Interviewer: The target is a PsbP C-terminal domain-containing protein from Sphingobacteriales: MKKLMLTCVACFTACFGVFAQQENLQIAWPGEYKWKVVSNQSNAAMNLVELIPGAETLNNWSIMATMVSYKNKRVANIAEVQPMLLANMKKTAPKARLAVLESGTKNGRQWTIFKIEAPAFTTVPRPESQLYYATQGDKTLYVSFVAQKTAWLPGAFATKWSNVFKGAQLVMK

The starting nanobody, numbered sequentially, is: QVQLVESGGGLVQAGGSLRLSCAASGSTYDFRYAGWYRQAPGKQRELVAAIYSDVIELYADSVKGRFTLSRDNAKNTVYLQMNSLKPEDTAVYYCNVESGEEYWGQGTQVTVSS

A model of the two together, with the target as the first chain:
């Protein structure tokens, strides 16, 4: 099966071809990074897009943004995403830690912001820490995050990206 | 350029296990996507398992709970542990990675007999 690209890039809601009504999470990614797409995956179960600053490379990026849409996926409580993602990270980063920063409801839809900080991985002594935003749409579970190659996230980073994510809008096209 | 070499396929009885390996060589980068696909005769290639960013895992419904994807980034190797194998799992298995460009292995045959 060839990968079929059906994604929405930062600052745009447009996707390839429009069929019936399609839900999408729109995030106002800060423009100063001049983001470029470095991975774009699509299949029946999910869409995933990874972005880095336009002047950087996959070998040397300072921040990576990831947007995941799990198609036809519903969780009763958005907080269920937290232990699921932590368990996955701990398979290769056993000292990874999760902290919930904020949760709430926007237009009747649950959302949560949390971080996962991994000081080291079992196979490489390379840290990575991630700030997450997750929200439940009608039929799609959305998980977005930004990552740094650091053992923890500075408070200013967490505040900036929490504010970016809380500005996200769930739209229908 | 990345070159992928799969190994670990073969013939196994139903209920048995196999572990597939996919070693990446050549000019490699820290790739954040790795996956396994399979293709049975006369069928389209289908996703079996994939991992993104060491966090986001996806398994086909037909293999959940039986197959486990893992990776060893220090060795540039991706594994697929296949337990409780069924005749329906018979296929050529391909590993796939993406690091700026998409790379595919040559495939390894898995045959599950009853």
């Amino acid at each position: 099966m060839k990968k079929l690209m059906l994604t929405c890039v930062a600052c745009f809601t447009a996707c390839f071809g429009v069929f019936a009504q399609q839900e999408n999470l729109q995030i106002a990614w800060p423009g100063e990074y001049k983001w470029k797409v470095v991975s774009n995956q699509s299949n029946a179960a999910m869409n995933l897009v990874e972005l880095i600053p336009g002047a950087e490379t996959l070998n040397n990026w300072s921040i990576m943004a990831t947007m995941v849409s799990y198609k036809n996926k519903r969780v009763a409580n958005i907080a269920e995403v937290q232990p699921m993602l932590l368990a996955n990270m701990k398979k290769t980063a056993p000292k990874a830690r999760l902290a919930v920063l904020e949760s709430g409801t926007k237009n009747g839809r649950q959302w949560t912001i949390f971080k996962i900080e991994a000081p080291a991985f079992t196979t490489v002594p390379r840290p990575e820490s991630q700030l997450y935003y997750a929200t439940q749409g009608d039929k799609t579970l959305y998980v977005s995050f930004v990552a740094q190659k650091t053992a923890w996230l500075p408070g200013a980073f967490a505040t900036k990206w929490s504010n970016v994510f809380k500005g996200a809008q769930l739209v229908m096209k | 350029q990345v070159q992928l070499v799969e190994s670990g396929g073969g013939l196994v009885q139903a209920g048995g296990s196999l572990r597939l390996s996919c070693a990446a060589s050549g000019s490699t980068y820290d790739f954040r996507y790795a996956g396994w696909y399979r293709q049975a005769p006369g069928k389209q290639r289908e996703l079996v398992a994939a991992i993104y960013s060491d966090v986001i895992e996806l398994y086909a419904d037909s293999v959940k709970g039986r197959f486990t994807l893992s990776r060893d980034n220090a060795k540039n190797t991706v594994y697929l542990q296949m337990n409780s194998l069924k005749p329906e799992d018979t296929a050529v298995y391909y590993c796939n990675v993406e690091s700026g460009e998409e790379y595919w292995g040559q495939g390894t045959q898995v045959t599950v007999s009853s």

Designer: All structures and binding effects here are computed, not measured.

Interviewer: Binder Gly100, in CDR3, grazes target Leu58. How would G100F change engagement?

Designer: Predicted engagement weakens sharply, and no reliable pose emerges. The loop may need glycine's flexibility or small size.

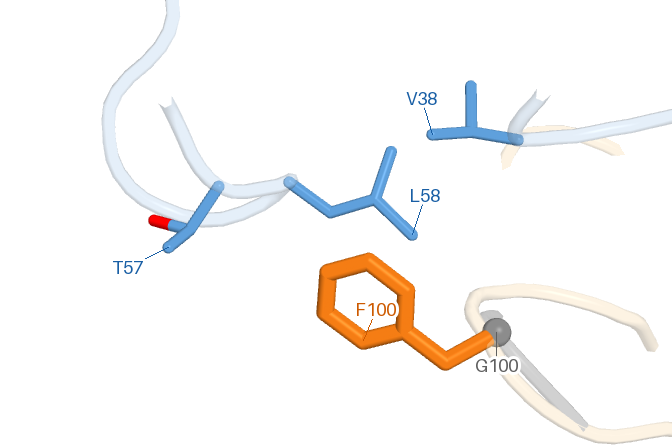
G100F on the earlier pose near target Val38 and Leu58, with the old side chain gray, the new orange and target residues blue. Each close-up shows one of several predicted models, with close polar atoms joined by dashes; a bond that most other predictions lack is treated as absent in the text.

Interviewer: In CDR2, Asp54 rests on target Phe121, Val55 on Leu85 and Met89, and Ile56 on Met46, Val68, Tyr70 and Phe145. What does D54T+V55I+I56V do to affinity?

Designer: Lowers it, in the prediction. Thr54 adds a hydrogen bond to target Gln130, but Val56 reaches only Leu48 and Val68. It may underfill this hydrophobic patch, though the three edits are confounded.

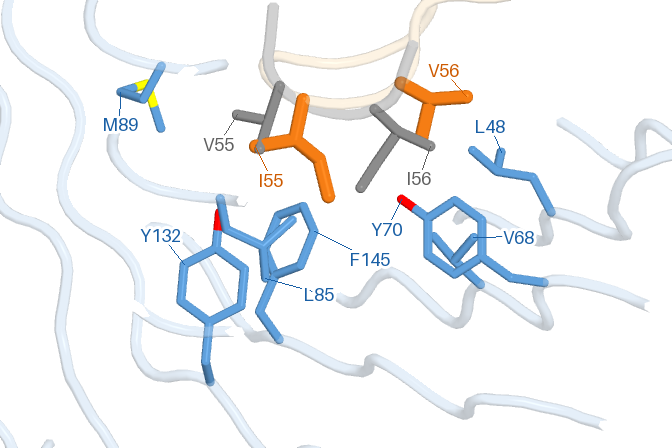
V55I and I56V beside target Val68, Leu85 and Phe145.

Interviewer: Binder Ser53 hydrogen-bonds to target Glu50, and CDR3's Glu98 to target Gln41. Is binding lower or higher after S53Y+E98D?

Designer: Far lower, as modelled, with no trustworthy pose. Tyrosine may crowd the serine's site, but either edit could be responsible.

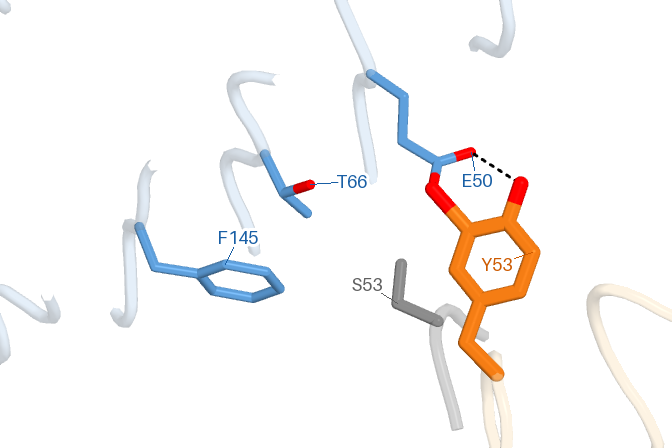
S53Y near target Glu50, Thr66 and Phe145.

Interviewer: Val55 also has a backbone hydrogen bond to target Asn88. What would you expect from V55I alone?

Designer: Expect weaker binding, likely, and an uncertain pose. Even one extra carbon may fit poorly against target Leu85 and Met89.

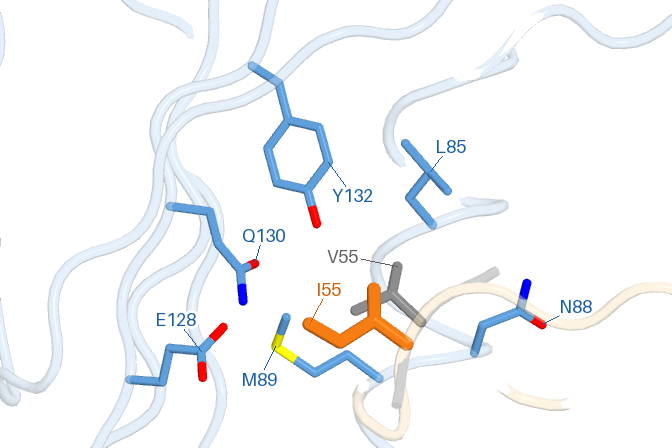
V55I beside target Leu85, Asn88 and Met89.

Interviewer: CDR1's Asp30 forms a salt bridge with target Arg126. In CDR3, Asn96 has no lasting contact and Ser99 brushes target Leu58. Any binding penalty from D30Y+N96D+S99F?

Designer: None predicted, and no bonus either, so the starting design stays the incumbent. Tyr30 meets target Phe121 and Val124, and Phe99 meets target Leu58. This packing may just offset the lost bridge.

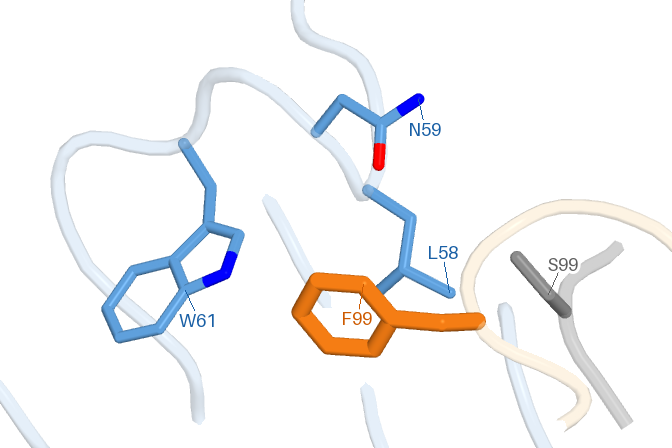
S99F near target Leu58, Asn59 and Trp61.

Interviewer: Back at Ser53, partner of target Glu50, does S53R strengthen or weaken the complex?

Designer: Weakens it, computationally. Arg53 pairs with target Glu50 and Glu128, but binder Arg32 loses its bridge to Glu128. The arginines probably compete for the same acids.

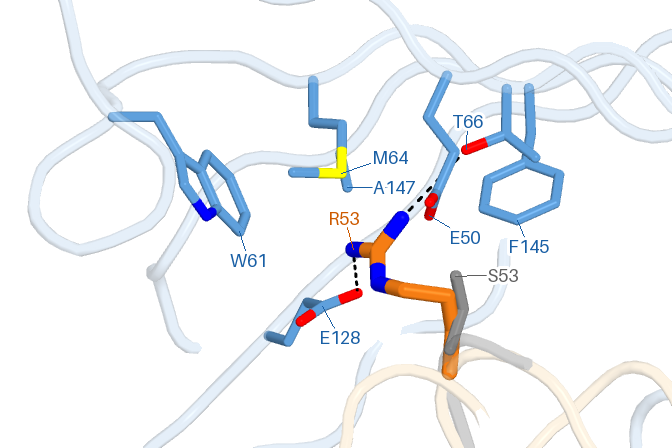
S53R among target Glu50, Thr66 and Glu128.

Interviewer: Binder Val55 sits on target Leu85 and Met89, Glu57 pairs with target Lys91, and Asn96 is free. How would V55M+E57K+N96S change engagement?

Designer: Modelled engagement falls steeply, without a dependable pose. Lysine facing lysine is a plausible cause, as is the longer methionine.

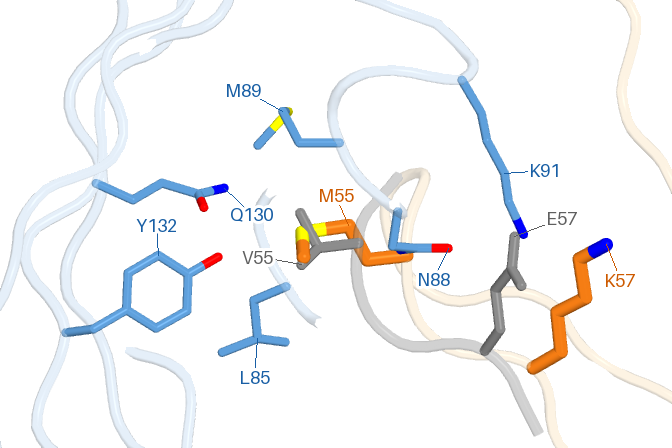
V55M and E57K near target Leu85, Met89 and Lys91.

Interviewer: Take Ser53 and Glu57, the binder's links to target Glu50 and Lys91. What does S53Y+E57H do to affinity?

Designer: Predicted affinity plunges, and the pose is unresolved. Both variants with Tyr53 fare badly, suggesting crowding, although histidine also gives up the acid facing Lys91.

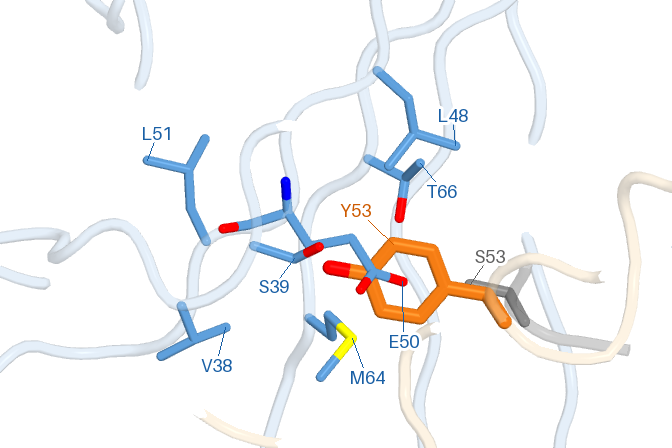
S53Y on the earlier pose near target Glu50, Met64 and Thr66.

Interviewer: CDR1's Arg32 bridges target Glu50 and Glu128 and lies against Met64. Is binding lower or higher after R32H?

Designer: Much lower, by prediction, with no convincing pose. Histidine is shorter and mostly neutral, so it probably cannot serve those acids.

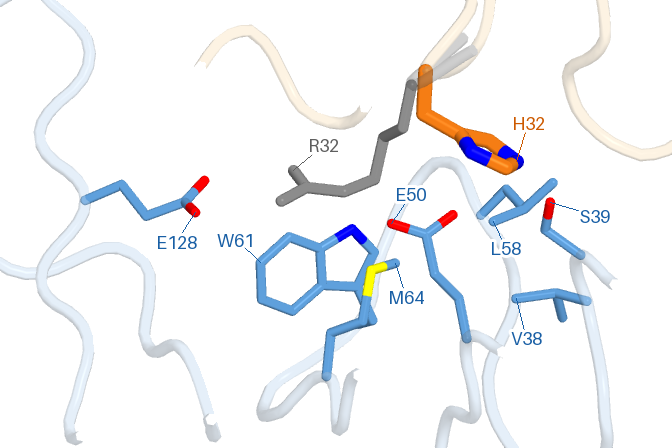
R32H on the earlier pose near target Glu50, Met64 and Glu128.

Interviewer: Its neighbour Tyr33 only skims target Gln41. What would you expect from Y33E?

Designer: Expect far weaker binding, and no settled pose. The slight contact doesn't explain it; an added acid may be unwelcome near target Glu50.

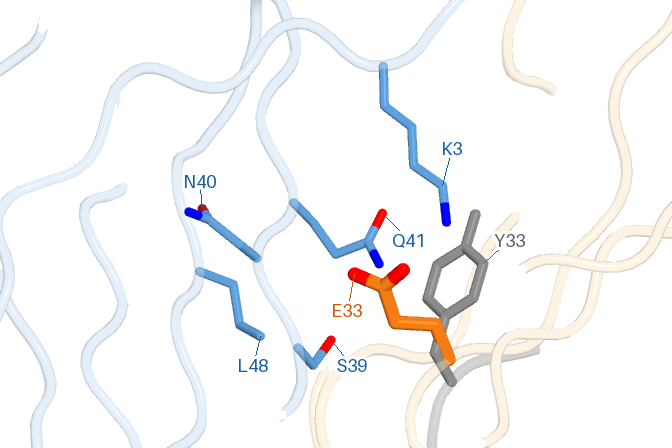
Y33E on the earlier pose near target Ser39, Gln41 and Leu48.

Interviewer: CDR1's Tyr29 brushes target Asn59, while CDR3's Glu102 has no steady partner. Any penalty from Y29T+E102Q?

Designer: Neither penalty nor bonus is predicted, and the incumbent stays. Thr29 holds no contact and Gln102 only grazes target Gln41, so both seem peripheral.

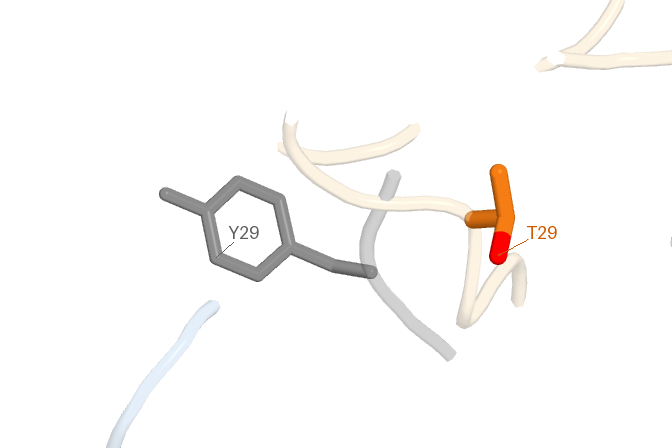
Y29T, with the old binder laid onto the new pose and no target residue close enough to draw.

Interviewer: Binder Glu98 hydrogen-bonds to target Gln41. Does E98A strengthen or weaken the complex?

Designer: Strengthens it greatly in the model, making this the incumbent. Ala98 lightly touches target Ser39 and Gln41, and the pose shifts. Binder Tyr33 now meets target Met46, Tyr37 bonds to target Asn43, and Tyr52 takes over Ser53's bond to target Glu50. Shedding the acid apparently lets the binder settle better, at the price of one hydrogen bond.

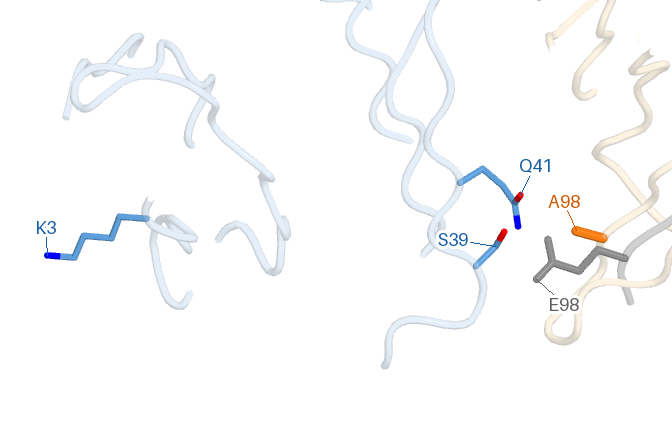
E98A beside target Ser39 and Gln41.

Interviewer: Binder Asn96 and Ala98 now both graze target Gln41. How would N96L+A98P change engagement?

Designer: Computed engagement weakens greatly. Neither new residue holds a contact, and those gains at Tyr33, Tyr37 and Tyr52 disappear. Proline may distort CDR3, though leucine could share the blame.

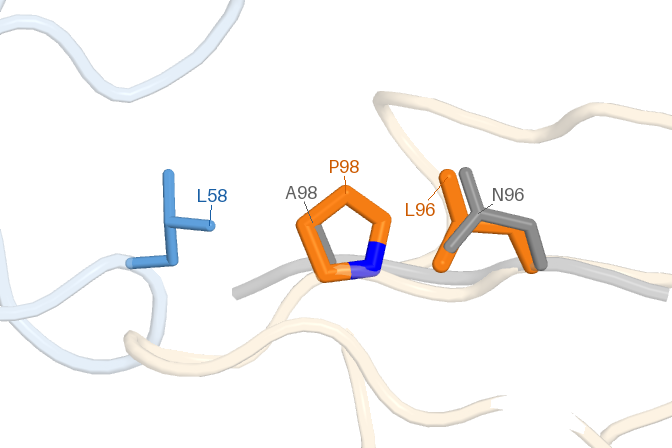
A98P and N96L near target Leu58, with the old binder laid onto the new pose.

Interviewer: The incumbent's Tyr33 lies against target Gln41 and Met46 and bonds to Asn43. What does Y33R do to affinity?

Designer: Lowers predicted affinity. Arg33 reaches target Ser39 and Glu50, but the pose moves, binder Tyr37 and Tyr52 lose hydrogen bonds, and Arg32 nears target Arg126. That repulsion and the lost contacts may outweigh the new bridge.

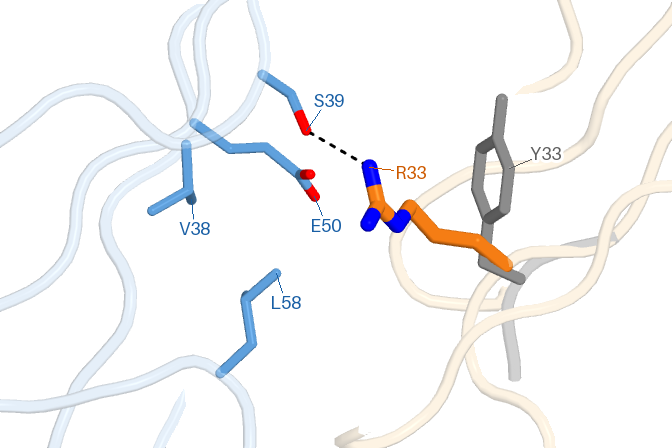
Y33R near target Ser39 and Glu50, with the old binder laid onto the new pose.

Interviewer: Tyr33 keeps those contacts in the incumbent, Tyr29 is free, and Asp54 skims target Asn88, Met89, Thr92 and Phe121. Is binding lower or higher after Y29S+Y33R+D54Y?

Designer: Higher, as predicted, and all three carry forward. In a shifted pose, Tyr54 nestles against target Met89, Phe121 and Glu128, while Ser29 and Arg33 make only glancing contacts. Since Y33R alone loses ground, the ring filling a largely hydrophobic site is a plausible explanation, but it isn't isolated.

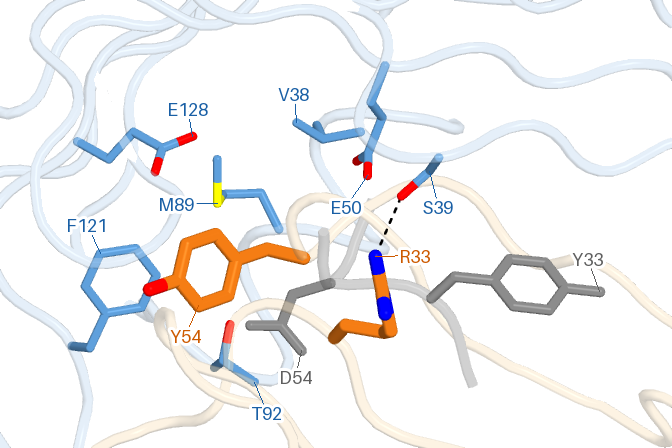
D54Y and Y33R with target Ser39, Met89, Phe121 and Glu128.

Interviewer: Binder Ala98 and Glu102 now lack steady contacts. What would you expect from A98R+E102D?

Designer: Expect stronger binding, probably; this becomes the incumbent. Arg98 hydrogen-bonds to target Ser39 and the Val38 backbone and lies along target Leu58, although binder Arg32 loses its bridge to Glu50. Asp102 stays unengaged, so arginine's reach is the likelier cause, though the edits come together.

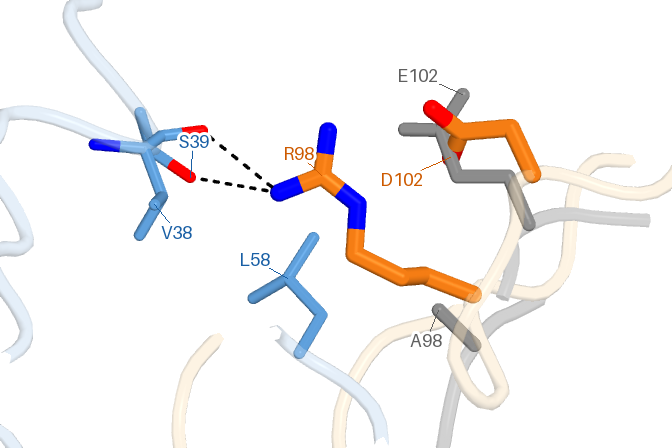
A98R and E102D near target Val38, Ser39 and Leu58.

Interviewer: Which design is best overall?

Designer: That last one, Y29S+Y33R+D54Y+E98R+E102D relative to the start, with far better predicted binding and a confidently modelled interface: QVQLVESGGGLVQAGGSLRLSCAASGSTSDFRRAGWYRQAPGKQRELVAAIYSYVIELYADSVKGRFTLSRDNAKNTVYLQMNSLKPEDTAVYYCNVRSGEDYWGQGTQVTVSS

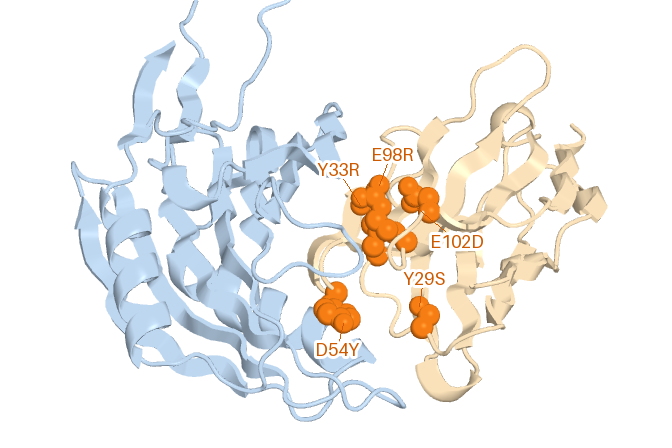
The final complex, target pale blue and binder pale orange, with side chains that differ from the start as orange spheres.

Interviewer: What does this target want from a binder?

Designer: The predictions favor a snug CDR2: small Ser53 by target Glu50, Tyr54 against Met89 and Phe121, Val55 by Asn88 and Met89, Ile56 on Leu48, Val68 and Phe145, and acidic Glu57 facing Lys91.

They also favor well-placed arginines. Binder Arg32 pairs with target Glu128, and Arg98 reaches Val38 and Ser39. Arg33 ends up paired with Glu50, but appears in improved designs only alongside other edits.

They disfavor bulk at binder positions 53, 55 and 100, histidine at 32, an acid at 33 or 98, and possibly proline at 98. A new salt bridge is no assured gain when it displaces contacts the binder already has.